An arginine stood in a loop between helices of our target, a Cro/C1-type helix-turn-helix DNA-binding protein from Actinocrispum wychmicini. Facing it was our binder, an antibody Fv. Everything you will hear, structures and outcomes alike, came from computer prediction and scoring of the interface, not from measurement.

The target sequence: MLLLCHAVRMEMRDLQARIAENIKVLLAITGIRTQAALARGLGWEAAKITRLLQGKQEWTLSDIVTVGEAFRLDDPFLLTRPVTEVVGAIAPVATVNRQVTEADTRQ

The starting antibody: VH: QVQLQQSGAELVKPGASVKLSCKASGYTFTGYAMYWVKQRPGQGLEWIGEIEPDAGATNFNEKFKSKATLTVDKSSSTAYMQLSSLTSEDSAVYYCTRMDYRGYWGQGTLVTVSA VL: DIQMTQSPASLSVSVGETVTITCRASENLGAYLAWYQQKQGKSPQLLVYAASILADGVPSRFSGSGSGTQYSLKINSLQSEDFGSYYCQHFKDLSVTFGGGTKLEIK

Modelled complex:
């Protein structure tokens, strides 16, 4: 049990860091650029986004789904995958009219 | 449909200032940062800085922090860059761009600083 | 500050050849790298973002690869319209730096 508990924590830490890094990349490539702009689009307090991206708060499944919808990901679990899979999922240009900024303007 | 239309060429004297414009259309102006890039004749690309139009927050390449001032007019969807205390080193083409994965760039504005 | 070293500075090649342009960074960039093409007298055009994802409308003969501190742009079966200058660009940590550029000349 101790070895399994230790391994799960190490993998969980890596998974949490991957989610944060993927979201930072998505912010940079979609033109949103700031954590504050993402928070406004999600209806979250800016401090929550900051803690999540710094690794000072863990992403919940609800957080992952909410952020995935803001980036128009059909599968929000892509945020746990290698960065090229996540970025590739927003690349299909024919459907890109549903960009995160369009979601922000709806609010 | 997205278009970044830049102001026309400028011929200015050393020591003067110039204000360049970049009018955006075809998208929600306040949803994307605007970047400015310098290119001297026969030379590479240099990032000057960026502005977030909604809040007016700026971020600069340290090299240009005292040279360039970035502003926006949200009502006209126009970004501006003012260059101060011009020297011959400021003679270049200046681009505005969204610099996101869609890759929209203005056509560039030539600034020539000549005595 | 992240430095970018791009090589070669210039290259003269024939149509149909394969070209590789290299960009080296002073620190790990992850997916925070893009490639641009600039034809003479024109604005730069995005070729590759997130290190390896082709921008919309870019022919499949272009490919980006690499990770960490070393990245490459490859052009298979060079066409006459591919001449011009090529730039790598990082956008990590809300900072932007372009490589010095590669001038590609067709024999």
């Amino acid at each position: 049990m101790l070895l399994l508990c230790h391994a799960v924590r190490m993998e969980m830490r890596d998974l949490q860091a991957r989610i944060a890094e993927n979201i930072k990349v998505l912010l940079a490539i979609t033109g949103i650029r700031t954590q504050a702009a993402l928070a406004r689009g999600l209806g979250w307090e800016a401090a929550k986004i900051t803690r999540l991206l710094q690794g000072k708060q863990e992403w919940t499944l609800s957080d992952i789904v909410t952020v995935g919808e803001a980036f128009r990901l059909d599968d929000p679990f892509l945020l746990t995958r290698p960065v090229t899979e996540v970025v590739g999922a927003i690349a299909p240009v024919a459907t890109v009219n549903r960009q995160v900024t369009e979601a922000d303007t709806r609010q | 449909q997205v278009q970044l239309q830049q102001s026309g060429a400028e011929l200015v004297k050393p020591g003067a200032s110039v204000k360049l414009s970049c009018k955006a259309s075809g998208y929600t102006f306040t949803g994307y940062a605007m970047y400015w890039v310098k290119q001297r004749p026969g030379q590479g690309l240099e990032w000057i800085g960026e502005i977030e139009p909604d809040a007016g927050a700026t971020n600069f390449n340290e090299k240009f922090k005292s040279k360039a001032t970035l502003t926006v007019d949200k009502s006209s969807s126009t970004a501006y860059m003012q260059l101060s205390s011009l020297t011959s080193e400021d003679s270049a083409v200046y681009y505005c761009t969204r610099m996101d994965y869609r890759g929209y760039w203005g056509q560039g504005t030539l600034v020539t600083v000549s005595a | 500050d992240i430095q970018m070293t791009q090589s070669p500075a210039s290259l003269s090649v024939s149509v149909g050849e394969t070209v590789t342009i290299t960009c080296r960074a002073s620190e790990n960039l992850g997916a925070y790298l893009a490639w641009y093409q600039q034809k003479q007298g024109k604005s730069p055009q995005l070729l590759v973002y997130a290190a390896s994802i082709l921008a919309d409308g870019v022919p499949s003969r272009f490919s980006g690869s690499g990770s960490g501190t070393q990245y490459s742009l490859k052009i298979n079966s060079l066409q006459s319209e591919d001449f011009g200058s090529y730039y790598c660009q990082h956008f990590k940590d809300l900072s932007v730096t372009f490589g010095g550029g590669t001038k590609l000349e067709i024999k």

I numbered each chain sequentially, without an antibody numbering scheme. The heavy chain met that arginine, Arg33, with Glu50 and Tyr35, while the light chain lay across a largely nonpolar helical surface. Each design was built on the best so far, the incumbent, and compared with it.

We began in CDR-L1 with light-chain p.Tyr32Trp. The tyrosine hydrogen-bonded to target Glu21 and lay against Lys24, Val25 and Ala28. This design ranked worse, and no reliable binding arrangement emerged. Perhaps the larger indole could not fit while replacing the hydroxyl's bond.

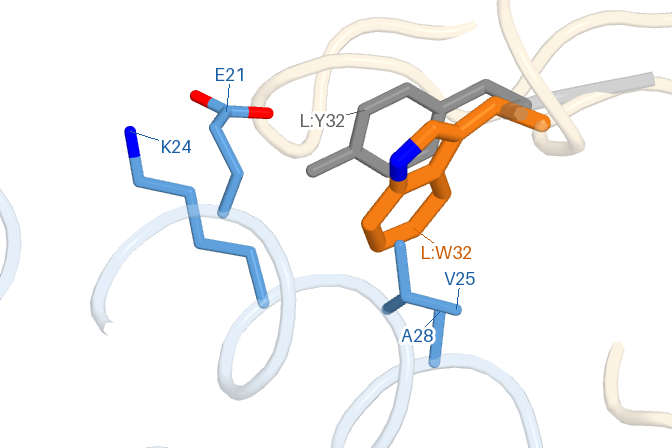
Light-chain p.Tyr32Trp, with the old side chain gray, the new one orange, and target Glu21, Lys24, Val25 and Ala28 blue. Throughout, dashed lines are the polar contacts of just the one model drawn; some don't hold up in repeat predictions, and the text doesn't count them.

Heavy-chain p.Glu52Asn changed a CDR-H2 glutamate that formed a salt bridge with target Arg40 and a hydrogen bond with Thr34. Predicted affinity was lower. The complex could not be modelled with confidence, but a shorter, neutral amide would presumably serve the arginine less well.

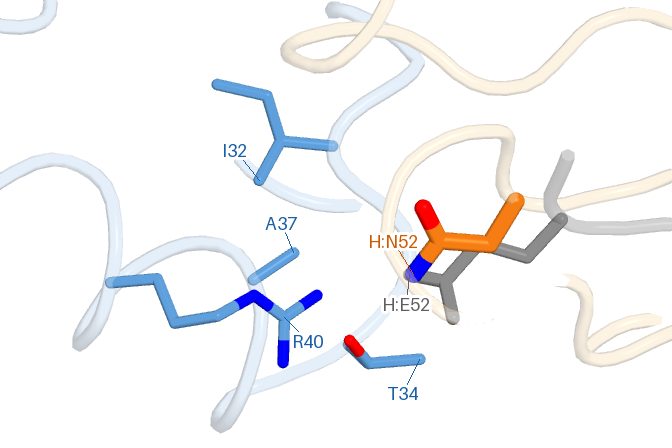
Heavy-chain p.Glu52Asn beside target Thr34, Ala37 and Arg40.

In CDR-H3, heavy-chain p.Tyr101Trp replaced a residue that rested on target Ile29 and Thr30 and shared a backbone hydrogen bond with Ile29. By the score, the result was inferior. Its placement was uncertain, so crowding by the bigger ring was only a guess.

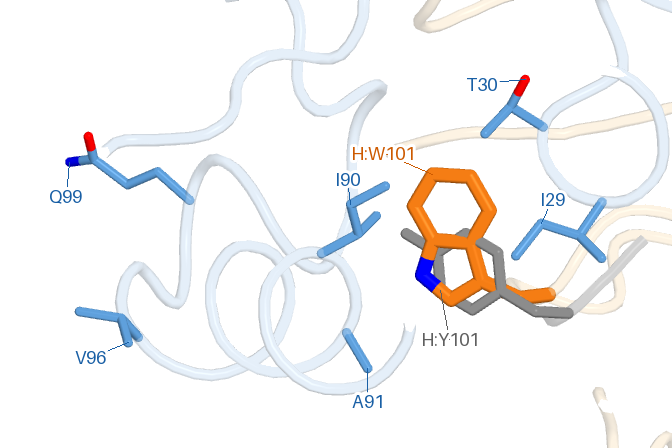
Heavy-chain p.Tyr101Trp with target Ile29, Thr30, Ile90 and Ala91.

Next came heavy-chain p.Gly31Ser with p.Asp100Gln. The glycine, in CDR-H1, grazed target Gly31 and Ile32, and the aspartate, in CDR-H3, leaned on Thr30. The pair ranked worse. With no trustworthy structure and both changes made at once, I could blame neither. The starting antibody remained the incumbent.

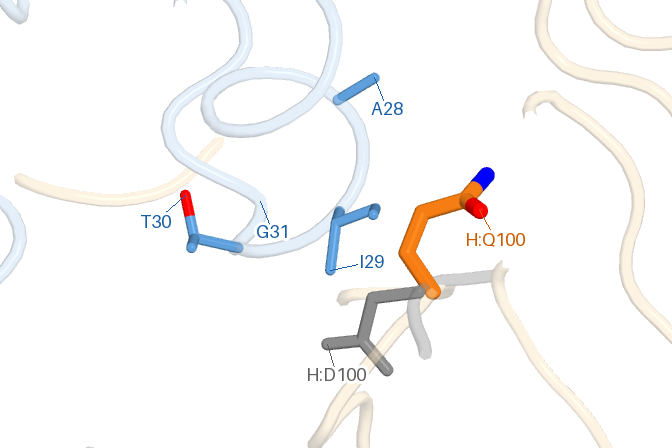
Heavy-chain p.Asp100Gln near target Ile29, Thr30 and Gly31.

Light-chain p.Ile53Phe took us to CDR-L2, where isoleucine touched target Thr84 and Val87. Predicted affinity was higher, and this became the incumbent. The antibody shifted, and the phenylalanine kept both contacts while reaching Gly88. Glycine leaves a helix surface open, which probably suited a broad, flat ring.

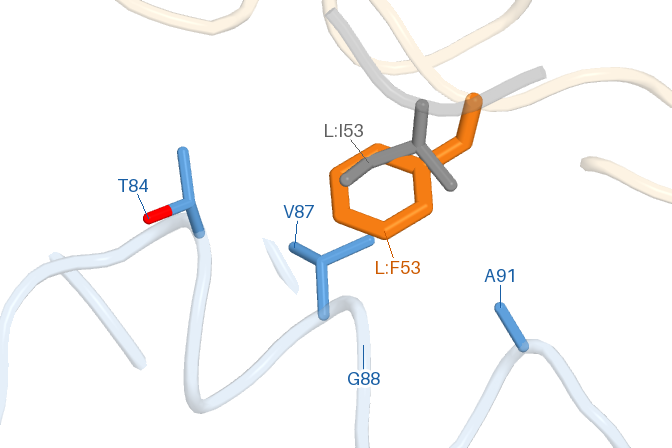
Light-chain p.Ile53Phe against target Thr84, Val87 and Gly88.

Heavy-chain p.Arg102Lys was then combined with light-chain p.Phe53Asn. The CDR-H3 arginine hardly reached target Gln99, whereas the phenylalanine covered Thr84, Val87 and Gly88. This design was inferior by the score. The lysine sat near the like charge of target Arg98, and the asparagine only skimmed the helix. Repulsion, lost packing or both could have been responsible.

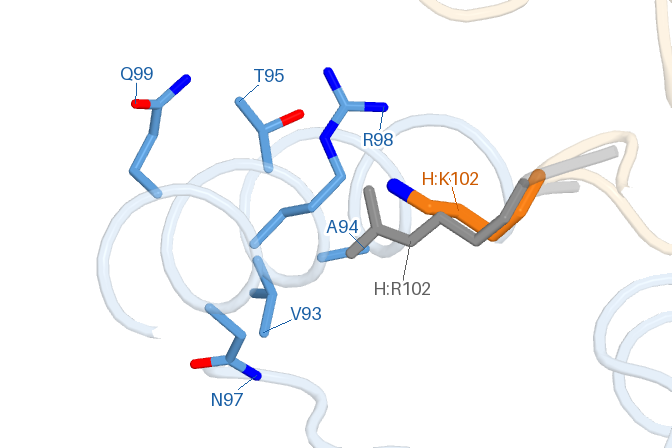
Heavy-chain p.Arg102Lys near target Asn97, Arg98 and Gln99.

Back in CDR-H1, heavy-chain p.Gly31Ser accompanied p.Tyr32Thr. In the incumbent, the glycine brushed target Gly31 and Ile32, and the tyrosine only lightly touched Thr30, Gly31 and Thr101. The design ranked better, and both mutations were carried forward. Serine remained marginal, while threonine settled against target Gly31. A compact side chain may have fitted that loop more closely, though neither mutation was tested alone.

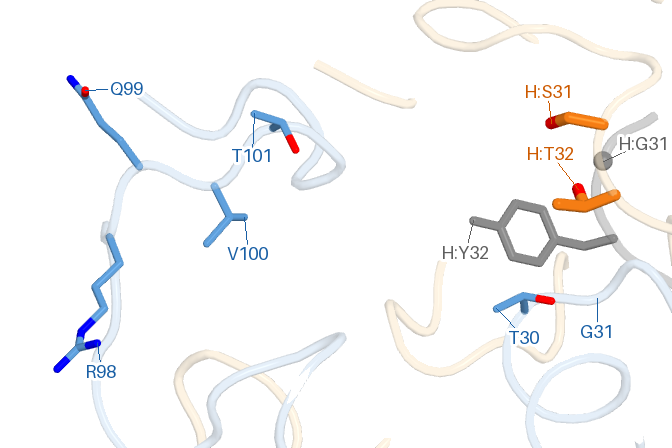
Heavy-chain p.Tyr32Thr and p.Gly31Ser, with target residues including Thr30, Gly31 and Thr101.

Light-chain p.Ala31Val enlarged a CDR-L1 residue that now touched just target Val25. It proved superior by the score and took over as incumbent. The valine reached both Val25 and Val83, plausibly filling a small hydrophobic gap. Elsewhere, target Arg33 gained packing from heavy-chain Glu50 and a hydrogen bond from the backbone of light-chain Leu94.

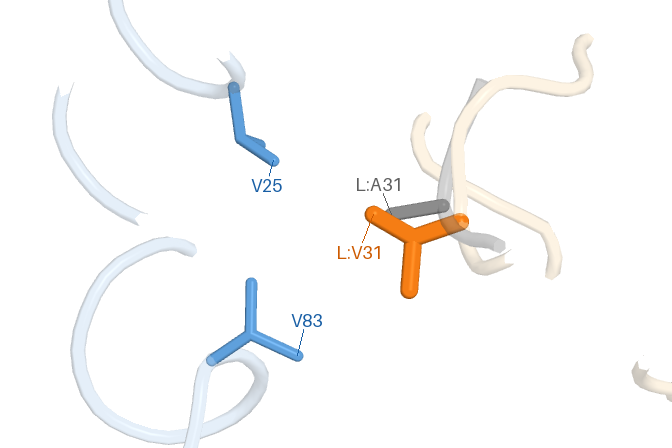
Light-chain p.Ala31Val with target Val25 and Val83.

Then we had heavy-chain p.Asp100Asn together with light-chain p.Tyr32Phe. The aspartate lay on target Thr30; the tyrosine bonded to Glu21 and also touched Val25 and Ala28. Predicted affinity was far lower. Asparagine stayed on Thr30 and added a hydrogen bond to its backbone. Phenylalanine kept Val25 and Ala28 but, lacking a hydroxyl, lost Glu21. That loss was a natural suspect, although removing the aspartate's charge could also have mattered.

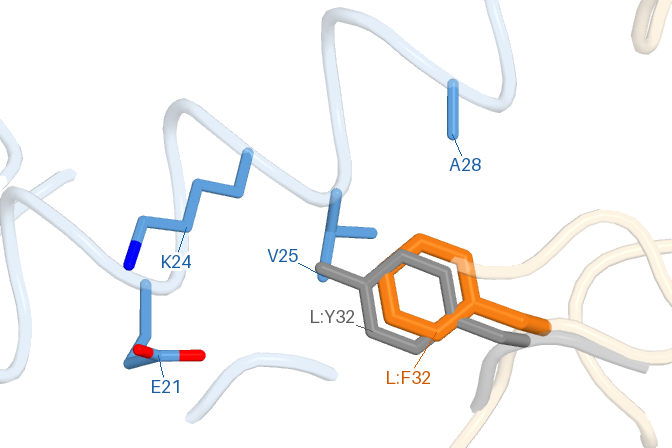
Light-chain p.Tyr32Phe beside target Glu21, Val25 and Ala28.

Light-chain p.Tyr49Phe removed the hydroxyl from a framework residue then touching target Ala91. The design ranked about the same, so the incumbent stayed. The ring contacted Val87 as well as Ala91, and heavy-chain Tyr101 gained a hydrogen bond to the backbone of target Ile90. This hydroxyl seemed dispensable, and the extra contacts brought no clear advantage.

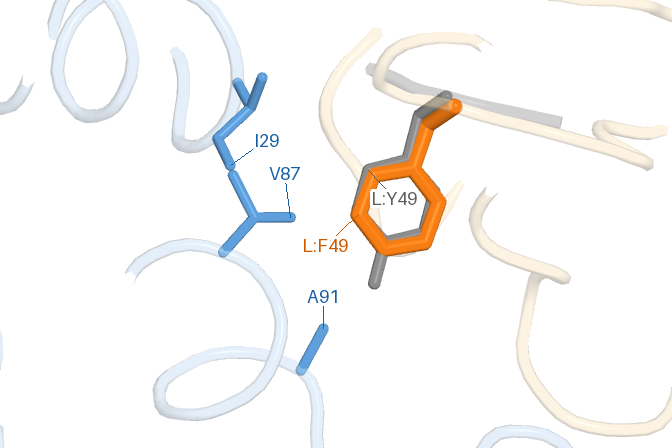
Light-chain p.Tyr49Phe with target Ile29, Val87 and Ala91.

What about light-chain p.Val31Phe, where valine spanned target Val25 and Val83? It ranked worse. The ring retained only Val83, and light-chain Ala50 came away from target Val87, although heavy-chain Tyr101 gained contacts with Ile90 and Pro92. I inferred that the gap had room for valine but not for an aromatic ring.

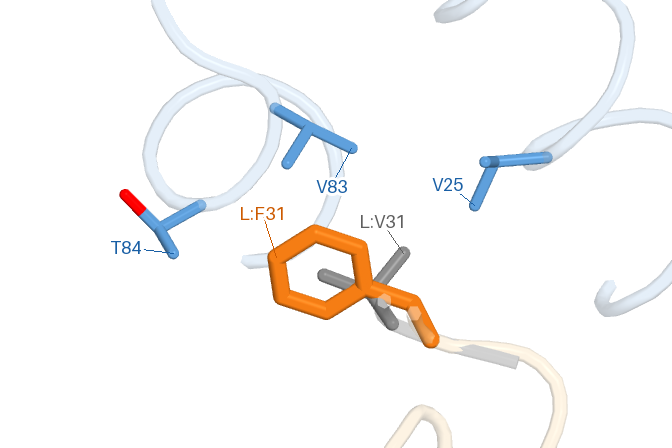
Light-chain p.Val31Phe near target Val25, Val83 and Thr84.

With light-chain p.Phe53Thr we returned to the ring covering target Thr84, Val87 and Gly88. Predicted affinity came out lower. The antibody moved, threonine touched only Val87, and heavy-chain Tyr101 lost target Ala91. A small, partly polar side chain apparently covered too little of this helix.

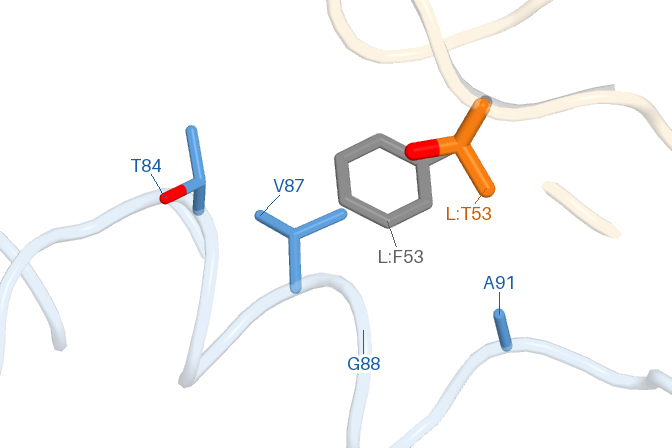
Light-chain p.Phe53Thr facing target Thr84, Val87 and Gly88.

Heavy-chain p.Ser31Lys and p.Tyr35Thr came together in CDR-H1. The serine scarcely met target Ile32, while the tyrosine lay against Arg33 and hydrogen-bonded to it. By the score this design was superior, and it became the incumbent. Lysine merely grazed target Gly31 and Ile32, and threonine made no lasting contact. Light-chain Leu94 lost its hydrogen bond to Arg33, while heavy-chain Tyr101 gained packing on target Pro92. These contacts did not readily explain the gain, and neither mutation could claim it alone.

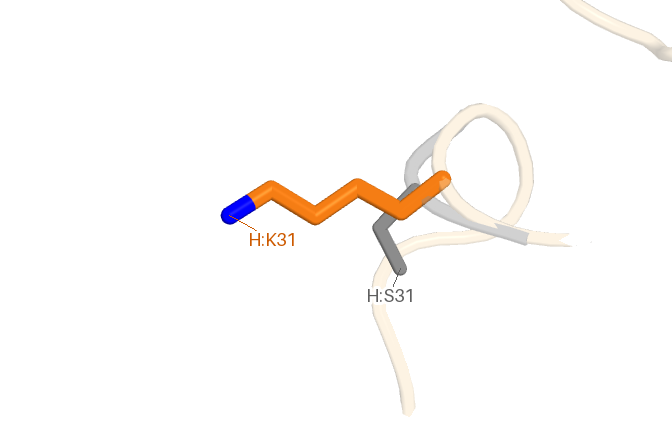
Heavy-chain p.Ser31Lys, with no target residue near enough to be drawn.

Heavy-chain p.Asp100Leu put a hydrophobic side chain where aspartate met target Thr30. It ranked worse. The binding arrangement shifted, and leucine touched Ile29 instead. With glutamine and asparagine also appearing here only in rejected pairs, a short, charged side chain may have suited this spot.

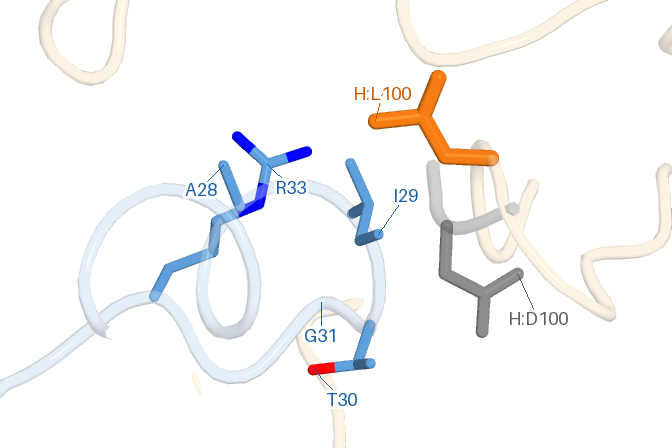
Heavy-chain p.Asp100Leu near target Ile29, Thr30 and Arg33.

Heavy-chain p.Tyr101Trp was also tried with light-chain p.Phe53Ile. The tyrosine bonded to target Ile29 through the backbone and rested on Ile90 and Pro92; the phenylalanine covered Thr84, Val87 and Gly88. This design was far inferior by the score. The antibody shifted, and tryptophan kept the backbone bond but moved onto Ala91 and Ala94, while isoleucine held only Val87. Each residue had been disfavored in an earlier single comparison, so both probably contributed.

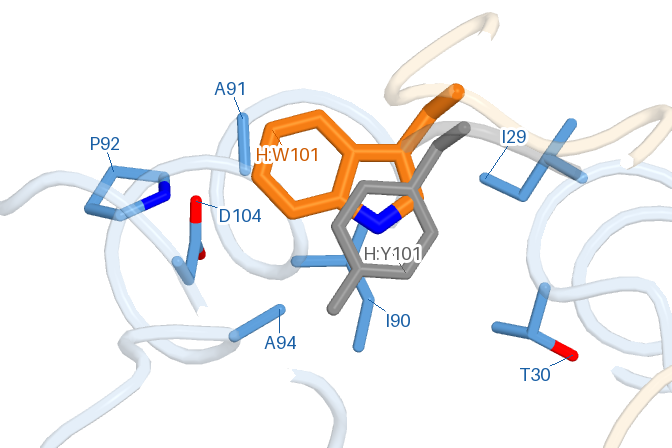
Heavy-chain p.Tyr101Trp among target Ile29, Ile90, Ala91, Pro92 and Ala94.

The best design overall therefore carried heavy-chain p.Gly31Lys (by way of serine), p.Tyr32Thr and p.Tyr35Thr, with light-chain p.Ala31Val and p.Ile53Phe. It ranked far better than the start, and its interface was predicted with confidence.

Its sequence: VH: QVQLQQSGAELVKPGASVKLSCKASGYTFTKTAMTWVKQRPGQGLEWIGEIEPDAGATNFNEKFKSKATLTVDKSSSTAYMQLSSLTSEDSAVYYCTRMDYRGYWGQGTLVTVSA VL: DIQMTQSPASLSVSVGETVTITCRASENLGVYLAWYQQKQGKSPQLLVYAASFLADGVPSRFSGSGSGTQYSLKINSLQSEDFGSYYCQHFKDLSVTFGGGTKLEIK

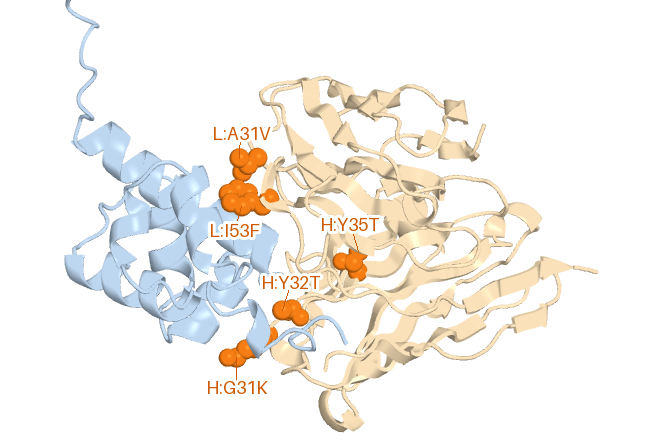
The whole final complex, with the target pale blue, the antibody pale orange, and side chains that differ from the start as orange spheres.

So what did this target want? The predictions favored acidic partners for its arginines: heavy-chain Glu50 for Arg33, and Glu52 and Asp54 for Arg40, though only Glu52 was tested. Along the target's Ile29 to Gly31 stretch, the best model had backbone hydrogen bonds from heavy-chain Ala33 and Tyr101, a compact Thr32, and Asp100 against Thr30. The Tyr101 ring rested on target Ile90 and Pro92.

On the helices, the predictions favored nonpolar side chains of matching size: light-chain Val31 between target Val25 and Val83, and Phe53 over Thr84, Val87 and Gly88. Light-chain Tyr32 supplied a ring for target Val25 and Ala28 and a hydroxyl for Glu21, whereas light-chain position 49 accepted either tyrosine or phenylalanine.

The predictions argued against tryptophan at light-chain 32 or heavy-chain 101, phenylalanine at light-chain 31, smaller side chains at light-chain 53, asparagine at heavy-chain 52 and leucine at heavy-chain 100. Added bulk was favored only where the target seemed to have room for it.